Q: How does a small helical protein grip a surface where aromatic rings, which favor burial, lie among charged and polar groups, which need water or a partner? That is the problem posed by this site on a bacterial OmpR/PhoB-type domain-containing protein.

Target: MTDAPGTRLTCGSIVLDTERRLLTCRDGPHHLTPKESQLLEAFLRHQGQVLSRQFLMKLVWDTDFVQDTRTLEVHVHWLRQKIESGTGAPHMIHTVRGVGYVFRPDGAPPEGLATPSDRQ

Starting minibinder: MSKVEKFREYLKKKAKKSAEKYLEAAKKVYKKTGSIEKARKEFKRQAGRDLVLLFEFQSELGIAFTPEEYEEAEEIFDEIMEEYFEKAVAAQ

The two are predicted to dock like this:
Amino acid sequence: MTDAPGTRLTCGSIVLDTERRLLTCRDGPHHLTPKESQLLEAFLRHQGQVLSRQFLMKLVWDTDFVQDTRTLEVHVHWLRQKIESGTGAPHMIHTVRGVGYVFRPDGAPPEGLATPSDRQ
Amino acid sequence: MSKVEKFREYLKKKAKKSAEKYLEAAKKVYKKTGSIEKARKEFKRQAGRDLVLLFEFQSELGIAFTPEEYEEAEEIFDEIMEEYFEKAVAAQ
Repeated sequence: MTDAPGTRLTCGSIVLDTERRLLTCRDGPHHLTPKESQLLEAFLRHQGQVLSRQFLMKLVWDTDFVQDTRTLEVHVHWLRQKIESGTGAPHMIHTVRGVGYVFRPDGAPPEGLATPSDRQ
Repeated sequence: MSKVEKFREYLKKKAKKSAEKYLEAAKKVYKKTGSIEKARKEFKRQAGRDLVLLFEFQSELGIAFTPEEYEEAEEIFDEIMEEYFEKAVAAQ
């Protein structure tokens, strides 16, 4: 039974109510700022996909100018502190150097790092 | 005065010249398309260049915004930039 008509995105222990900007995770509920909520929504809708800095800046901040992406980096940091905190919590948001970020709820590293050498 | 009210005053001083440049870019889009809304979209796209001012302000004052203060500062940023655009539209 859903209490609100907005989009609820569920991934493992993470539930995001995008209308209320309410994140529920292992450590309890967090209210998110609009940008935090929009960014987390992008990750939850694109699980396992590498999202470029350009894509995220356009989606959340409506700009193509990515010479300085510190606002994205700060928001990723704030999300990590909320969803990856606690003993044993996986690293869900992975930086893909030179490209952007990928979200994996189980903490698996990005598949772009899975080369033949990973079979050792 | 709150950190975010200080940011408002900072932004009015630091963004004036850059906003004028972004308005020129928006005017070119208006001339090509006849659309105020496409011009507004171009202005807002260009204004993203000034998002760095949130970090320059924090550095100059030796402070850090909380997430809530950052959100409020972004709202102020959007308000100030929209005021520049709306004034330019009204002057046409």

A: It has to match shape and polarity together. Every structure and outcome discussed here is a computed prediction, with no experimental measurement behind it.

Q: Binder Y70, in helix 3, hydrogen-bonds to target T71 and rests against H75 and W78. Is the target predicted to be bound less tightly after Y70L?

A: Yes, far less tightly, and the mutant has no reliable pose. Leucine lacks both the ring and the hydroxyl, so it probably cannot serve this partly aromatic, partly polar patch.

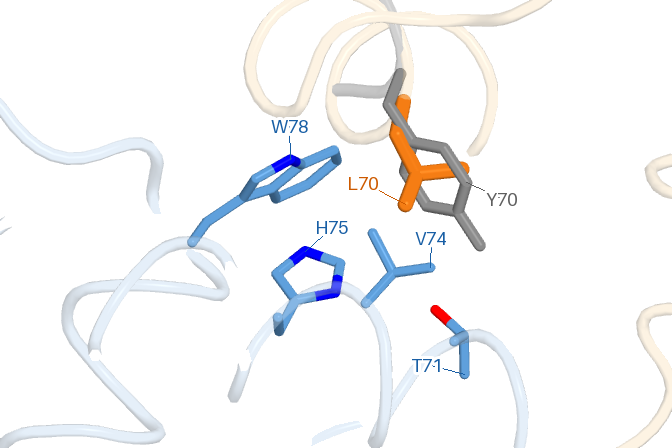
Y70L is overlaid on the earlier design's pose by target T71, V74, H75 and W78, with the old side chain gray, the new one orange and target residues blue. Only one of the repeated predictions is pictured each time, with dashes for its possible hydrogen bonds; the discussion ignores those that don't recur across predictions.

Q: Binder L51, in helix 2, lies against target W61. Binder E74, in helix 3, hydrogen-bonds to that tryptophan and touches K35. Suppose L51M+E74L were introduced. What would happen to predicted binding?

A: It would probably weaken greatly, and no convincing complex emerges. Leucine cannot accept the hydrogen bond from W61, a plausible cost, though the methionine may share the blame.

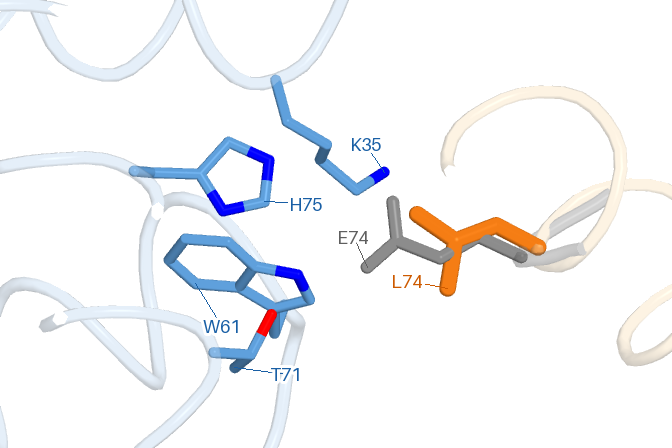
E74L is overlaid on the earlier design's pose near target K35, W61, T71 and H75.

Q: Binder R45, in helix 2, meets a target loop, with a backbone hydrogen bond to T63, a salt bridge to D64 and packing against D64 and F65. Is R45Y a weaker or stronger partner in the model?

A: Much weaker, it appears, with its placement uncertain. Tyrosine gives up the salt bridge, and its rigid ring may fit poorly against this acidic loop.

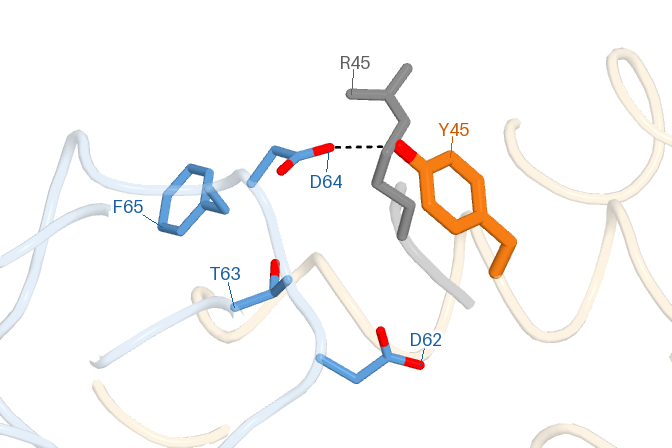
R45Y is shown with target D62, T63, D64 and F65.

Q: Binder L54 and S59, in helix 2, make no lasting contact with the target. Rank L54I+S59A against the running best, still the starting design: which is predicted to bind more strongly?

A: The mutant appears stronger and becomes the running best. Neither new residue engages the target, so contacts do not explain the gain. Alanine favors helices and might steady this one, but the substitutions are not tested separately.

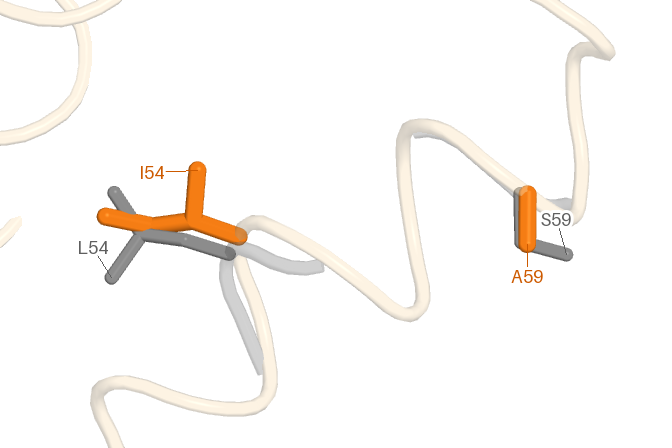
L54I+S59A is shown, with no target residue near enough to draw.

Q: Binder E71, in helix 3, sits against target T33 and P34. Does the model have the target bound less tightly after E71N?

A: No, far more tightly, and N71 is carried forward. Asparagine keeps the T33 contact and lets go of P34. A shorter, neutral side chain may be easier to accommodate here than a carboxylate that prefers water, though no new bond accounts for the gain.

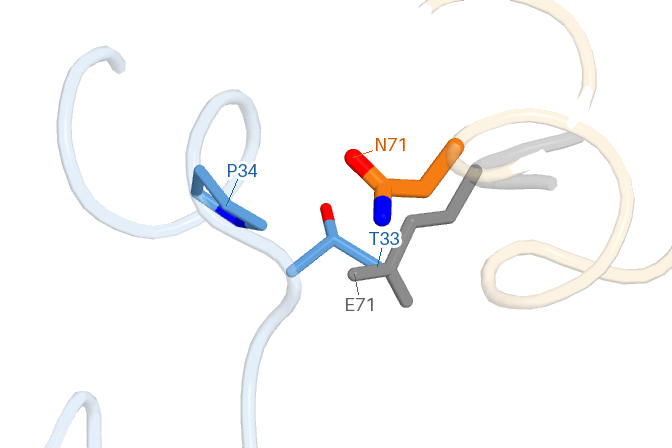
E71N is shown with target T33 and P34.

Q: Binder A90, near the end of helix 3, is away from the interface. Suppose A90V were introduced. What is the expected effect on binding?

A: Probably little change at all. Valine does not reach the target either, and the running best keeps alanine.

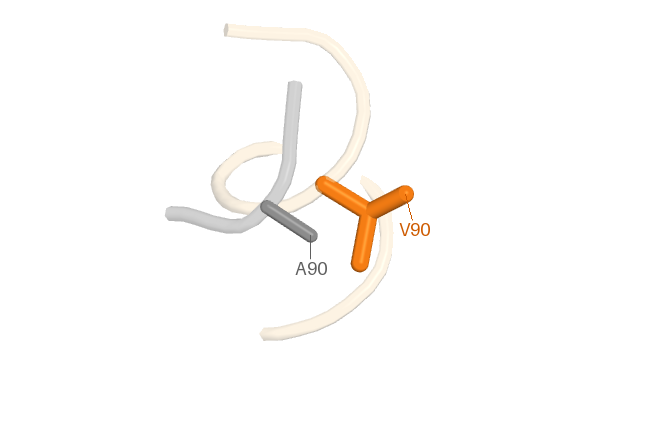
A90V is shown, with no target residue within drawing range.

Q: The binder's own F65, in a loop, grazes target W78, while binder Y70 bonds to target T71 and contacts H75 and W78. Is F65I+Y70L predicted to be a weaker or stronger partner?

A: Far weaker, it appears. Isoleucine settles against W78, leucine still touches H75 and W78, and binder E74 picks up a hydrogen bond to target T71. The tyrosine's own bond is gone, however. Since Y70L also fares badly alone, plain hydrophobic contact seems a poor replacement.

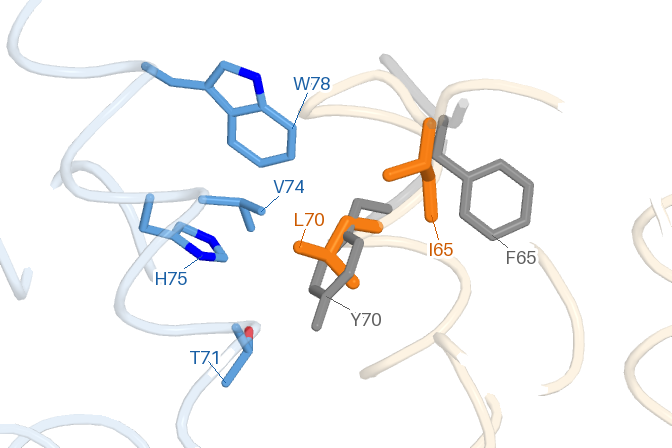
F65I+Y70L is shown with target T71, V74, H75 and W78.

Q: Binder Q46, in helix 2, touches target F65 in the starting design but has no persistent contact in the running best. How does Q46E rank against it in predicted binding?

A: They look equivalent, so glutamine stays. The glutamate finds no steady partner and presumably keeps its charge in water.

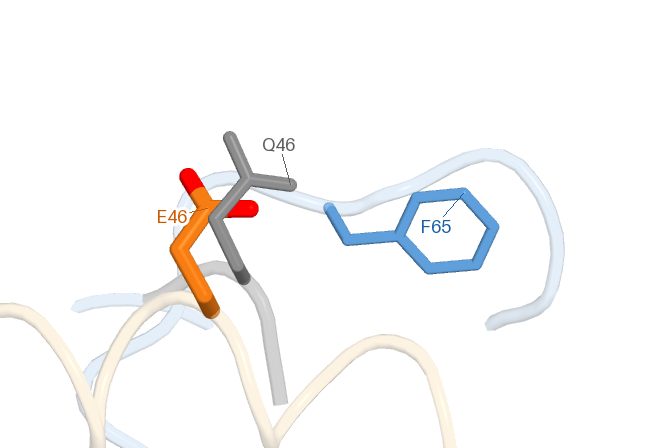
Q46E is shown with target F65.

Q: Binder Y70 and E74 hydrogen-bond to target T71 and W61 respectively, and the tyrosine also leans on H75 and W78. Is the target expected to be bound less tightly after Y70D+E74D?

A: Yes, far less tightly. Binder D70 bonds to target W61 and touches H75, while binder D74 forms a salt bridge with target K35. But the pose shifts: despite fresh packing elsewhere, binder R45 loses its bonds to target T63 and D64, and binder R49 leaves target F65. The short aspartates may find partners only at the expense of the wider fit.

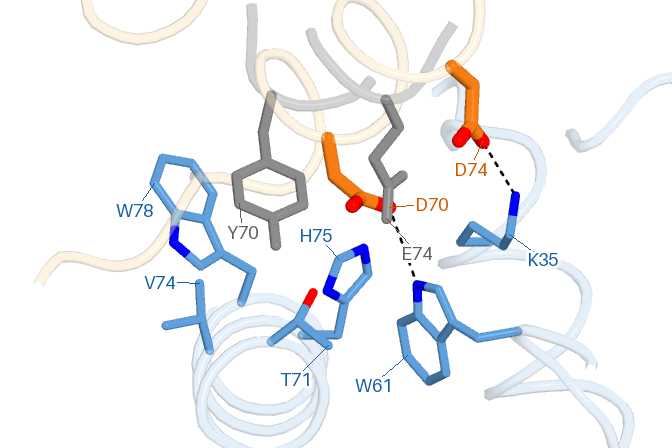
Y70D+E74D is shown with target K35, W61, T71, V74, H75 and W78.

Q: Binder V52, in helix 2, touches target D68, and binder E74 bonds to target W61. Suppose V52Y+E74F were introduced. What would happen to modelled binding?

A: It would probably weaken sharply, with no dependable pose. As with E74L, a nonpolar group replaces a hydrogen-bond acceptor, which casts suspicion on position 74. The effect of V52Y itself remains unknown.

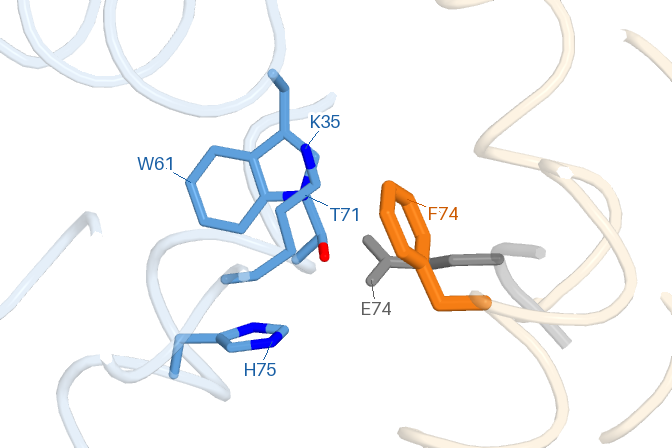
E74F is shown with target K35, W61, T71 and H75.

Q: Binder I63, in a loop, has no regular target contact, and binder N71 touches target T33. Is I63V+N71E a weaker or stronger partner by prediction?

A: Much weaker, it appears. Valine stays clear of the target, and glutamate again contacts T33 and P34. This reverses the favorable E71N, so glutamate is the likelier cause. Touching more of the target need not mean a better fit.

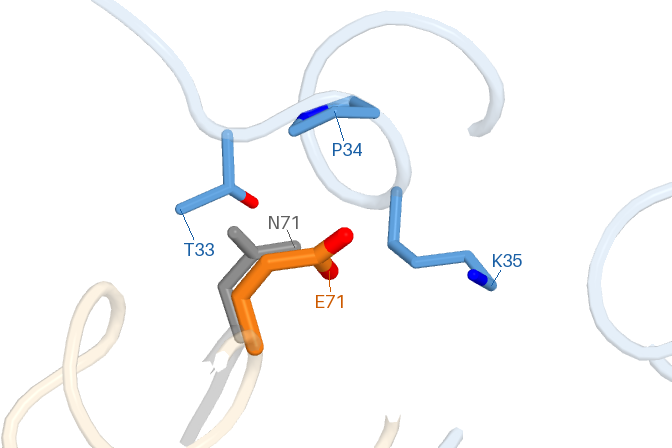
N71E is shown with target T33, P34 and K35.

Q: In helix 2, binder R49 lies on target F65, and binder F55 on target R70 and T71. Rank R49F+F55Y against the running best: which does the model favor?

A: The running best, by a wide margin; the mutant cannot be placed with confidence. The added hydroxyl might be crowded or buried without a partner, or phenylalanine might replace the flexible arginine poorly. The two cannot be told apart here.

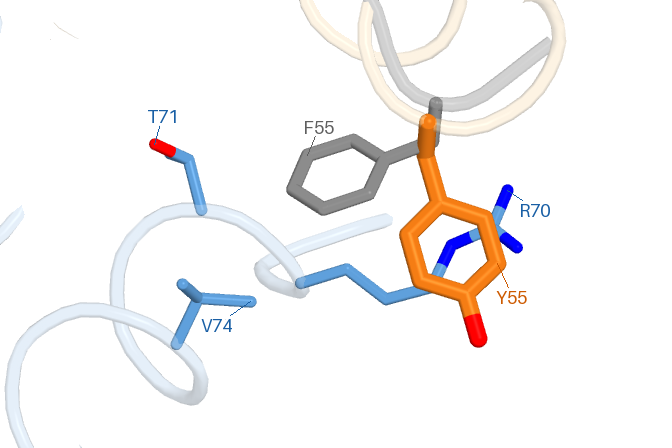
F55Y is shown with target R70, T71 and V74.

Q: Binder R45 bonds to target T63 through the backbone and pairs with D64. Binder P67, in helix 3, rests on target W78. Is the target predicted to be bound less tightly after R45E+P67E?

A: Yes, far less tightly. Binder E45 keeps the backbone bond and adds one to the backbone of target D64, but brings like charges together there. Binder E67 touches target W78 and pairs with K82, yet sits near the acidic E36. Repulsion plausibly outweighs these gains and new polar links from binder E74 and D78, and losing proline's rigidity may also matter.

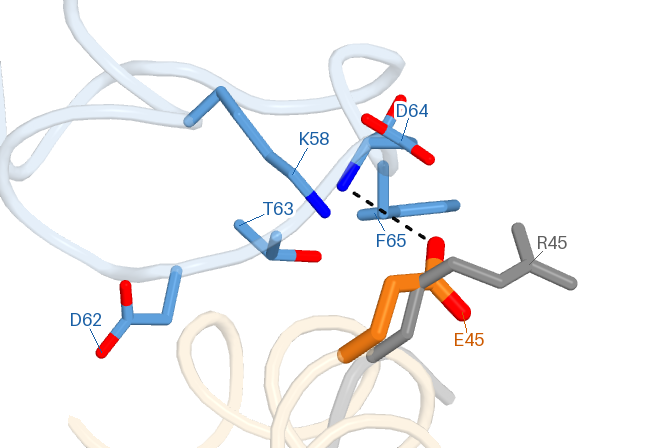
R45E is shown with target K58, D62, T63, D64 and F65.

Q: Binder F55 covers part of target R70 and T71, and binder N71 meets target T33. Suppose F55R+N71A were introduced. What would the prediction be?

A: Binding would probably weaken greatly. Alanine retains the T33 contact, while arginine trades the ring's packing for a salt bridge to target D68. Binder E74 and D78 gain polar links, but binder Y70 loses hold of target T71 and H75. The phenyl ring may help seat that tyrosine, although N71A could contribute too.

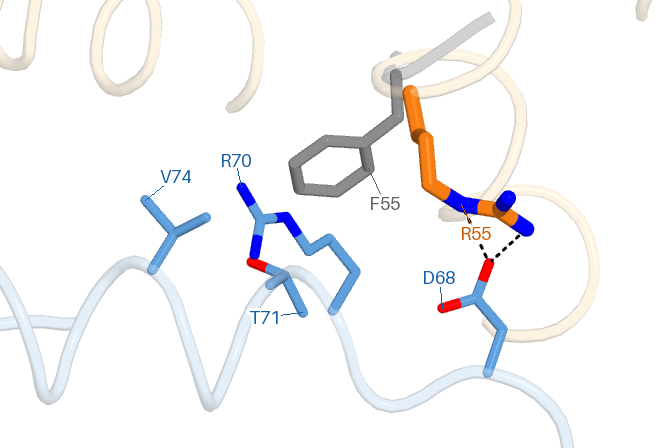
F55R is shown with target D68, R70, T71 and V74.

Q: Binder R45 holds target T63 and D64, and binder V52 touches target D68. Is R45S+V52F a weaker or stronger partner in the model?

A: Stronger, it appears, and it becomes the running best. Serine keeps the backbone bond to T63 and hydrogen-bonds to both the backbone and side chain of D64. Phenylalanine lies against D68, and binder E56 gains a salt bridge to target R70. A small hydroxyl may suit the loop without tyrosine's bulk or glutamate's charge, but neither substitution can take the credit alone.

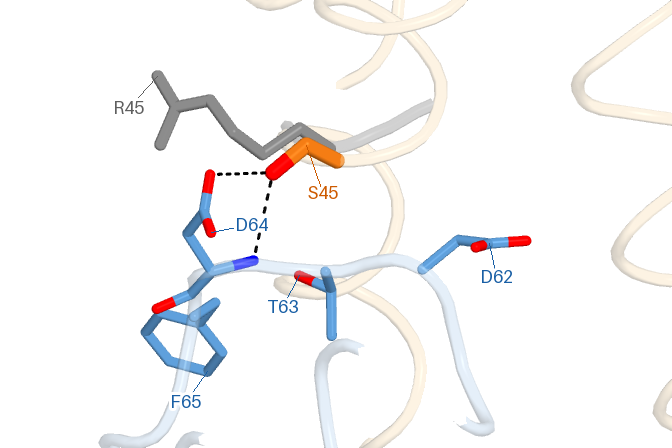
R45S is shown with target D62, T63, D64 and F65.

Q: Binder T66, in the loop before helix 3, only brushes target W78. Rank T66F against the running best: which is predicted to bind more strongly?

A: The running best does. The new ring makes no stable target contact. Threonine often caps the start of a helix, so the cost may lie within the binder.

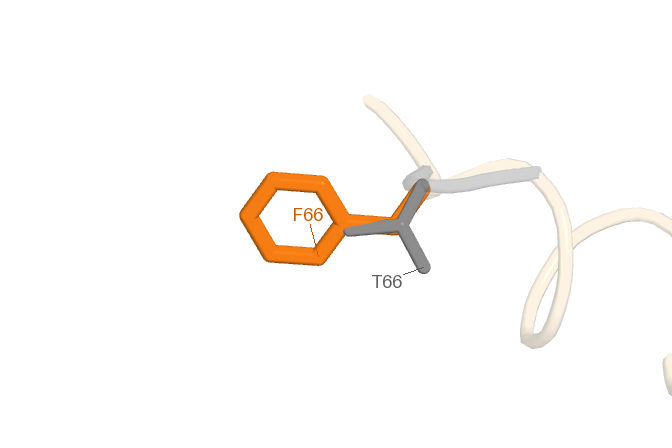
T66F is shown, with no target residue close enough to include.

Q: In helix 2, binder K44 lies against target D62, and binder L51 against target W61. Is the target expected to be bound less tightly after K44S+L51R?

A: Yes, less tightly. Serine hardly reaches D62, while arginine keeps the W61 contact and extends to target T71. Lost packing near the acidic loop or a partly buried charge could each be responsible.

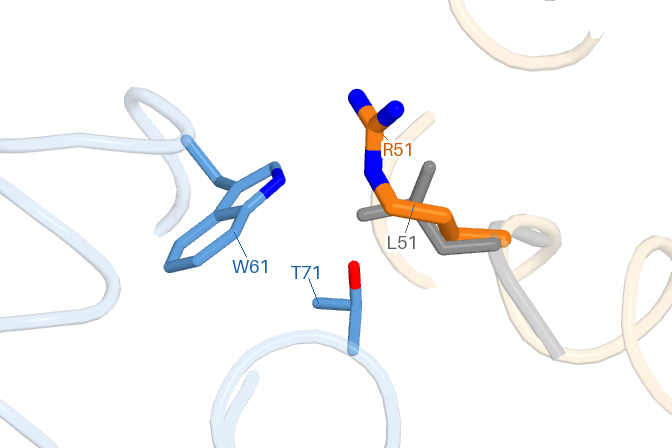
L51R is shown with target W61 and T71.

Q: Which design comes out best overall?

A: The one carrying R45S+V52F+L54I+S59A+E71N. It is predicted to bind far better than the start, with a confidently modelled interface.

Final minibinder: MSKVEKFREYLKKKAKKSAEKYLEAAKKVYKKTGSIEKARKEFKSQAGRDLFLIFEFQAELGIAFTPEEYNEAEEIFDEIMEEYFEKAVAAQ

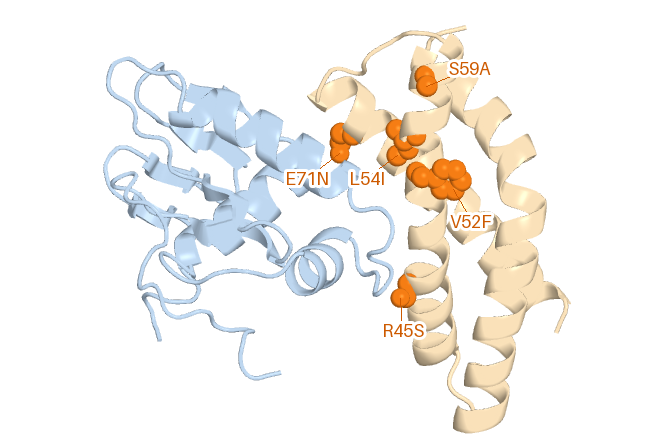
The final complex shows the target in pale blue and the binder in pale orange, with side chains that differ from the start as orange spheres.

Q: What does this target want from a binder?

A: On binder helix 3, the predictions favor tyrosine at 70, bonding to target T71 and packing against H75 and W78, and neutral asparagine at 71 beside target T33. Each is supported by a single substitution. The best design also keeps glutamate at 74 as an acceptor for target W61, and proline at 67 against target W78.

On helix 2, the evidence comes mostly from paired substitutions. It favors small, polar serine at 45 for the target's T63 and D64, together with phenylalanine at 52 against target D68. Binder L51 and F55 supply nonpolar packing on target W61 and on R70 and T71. Long charged side chains complete the interface, with binder K44, R49 and E56 meeting target D62, F65 and R70 respectively.

The predictions argue against leucine at binder position 70, glutamate at 71, tyrosine at 45 and phenylalanine at 66. More tentatively, they disfavor nonpolar residues at 74, acids beside the target's own acids, and salt bridges gained at the cost of aromatic packing.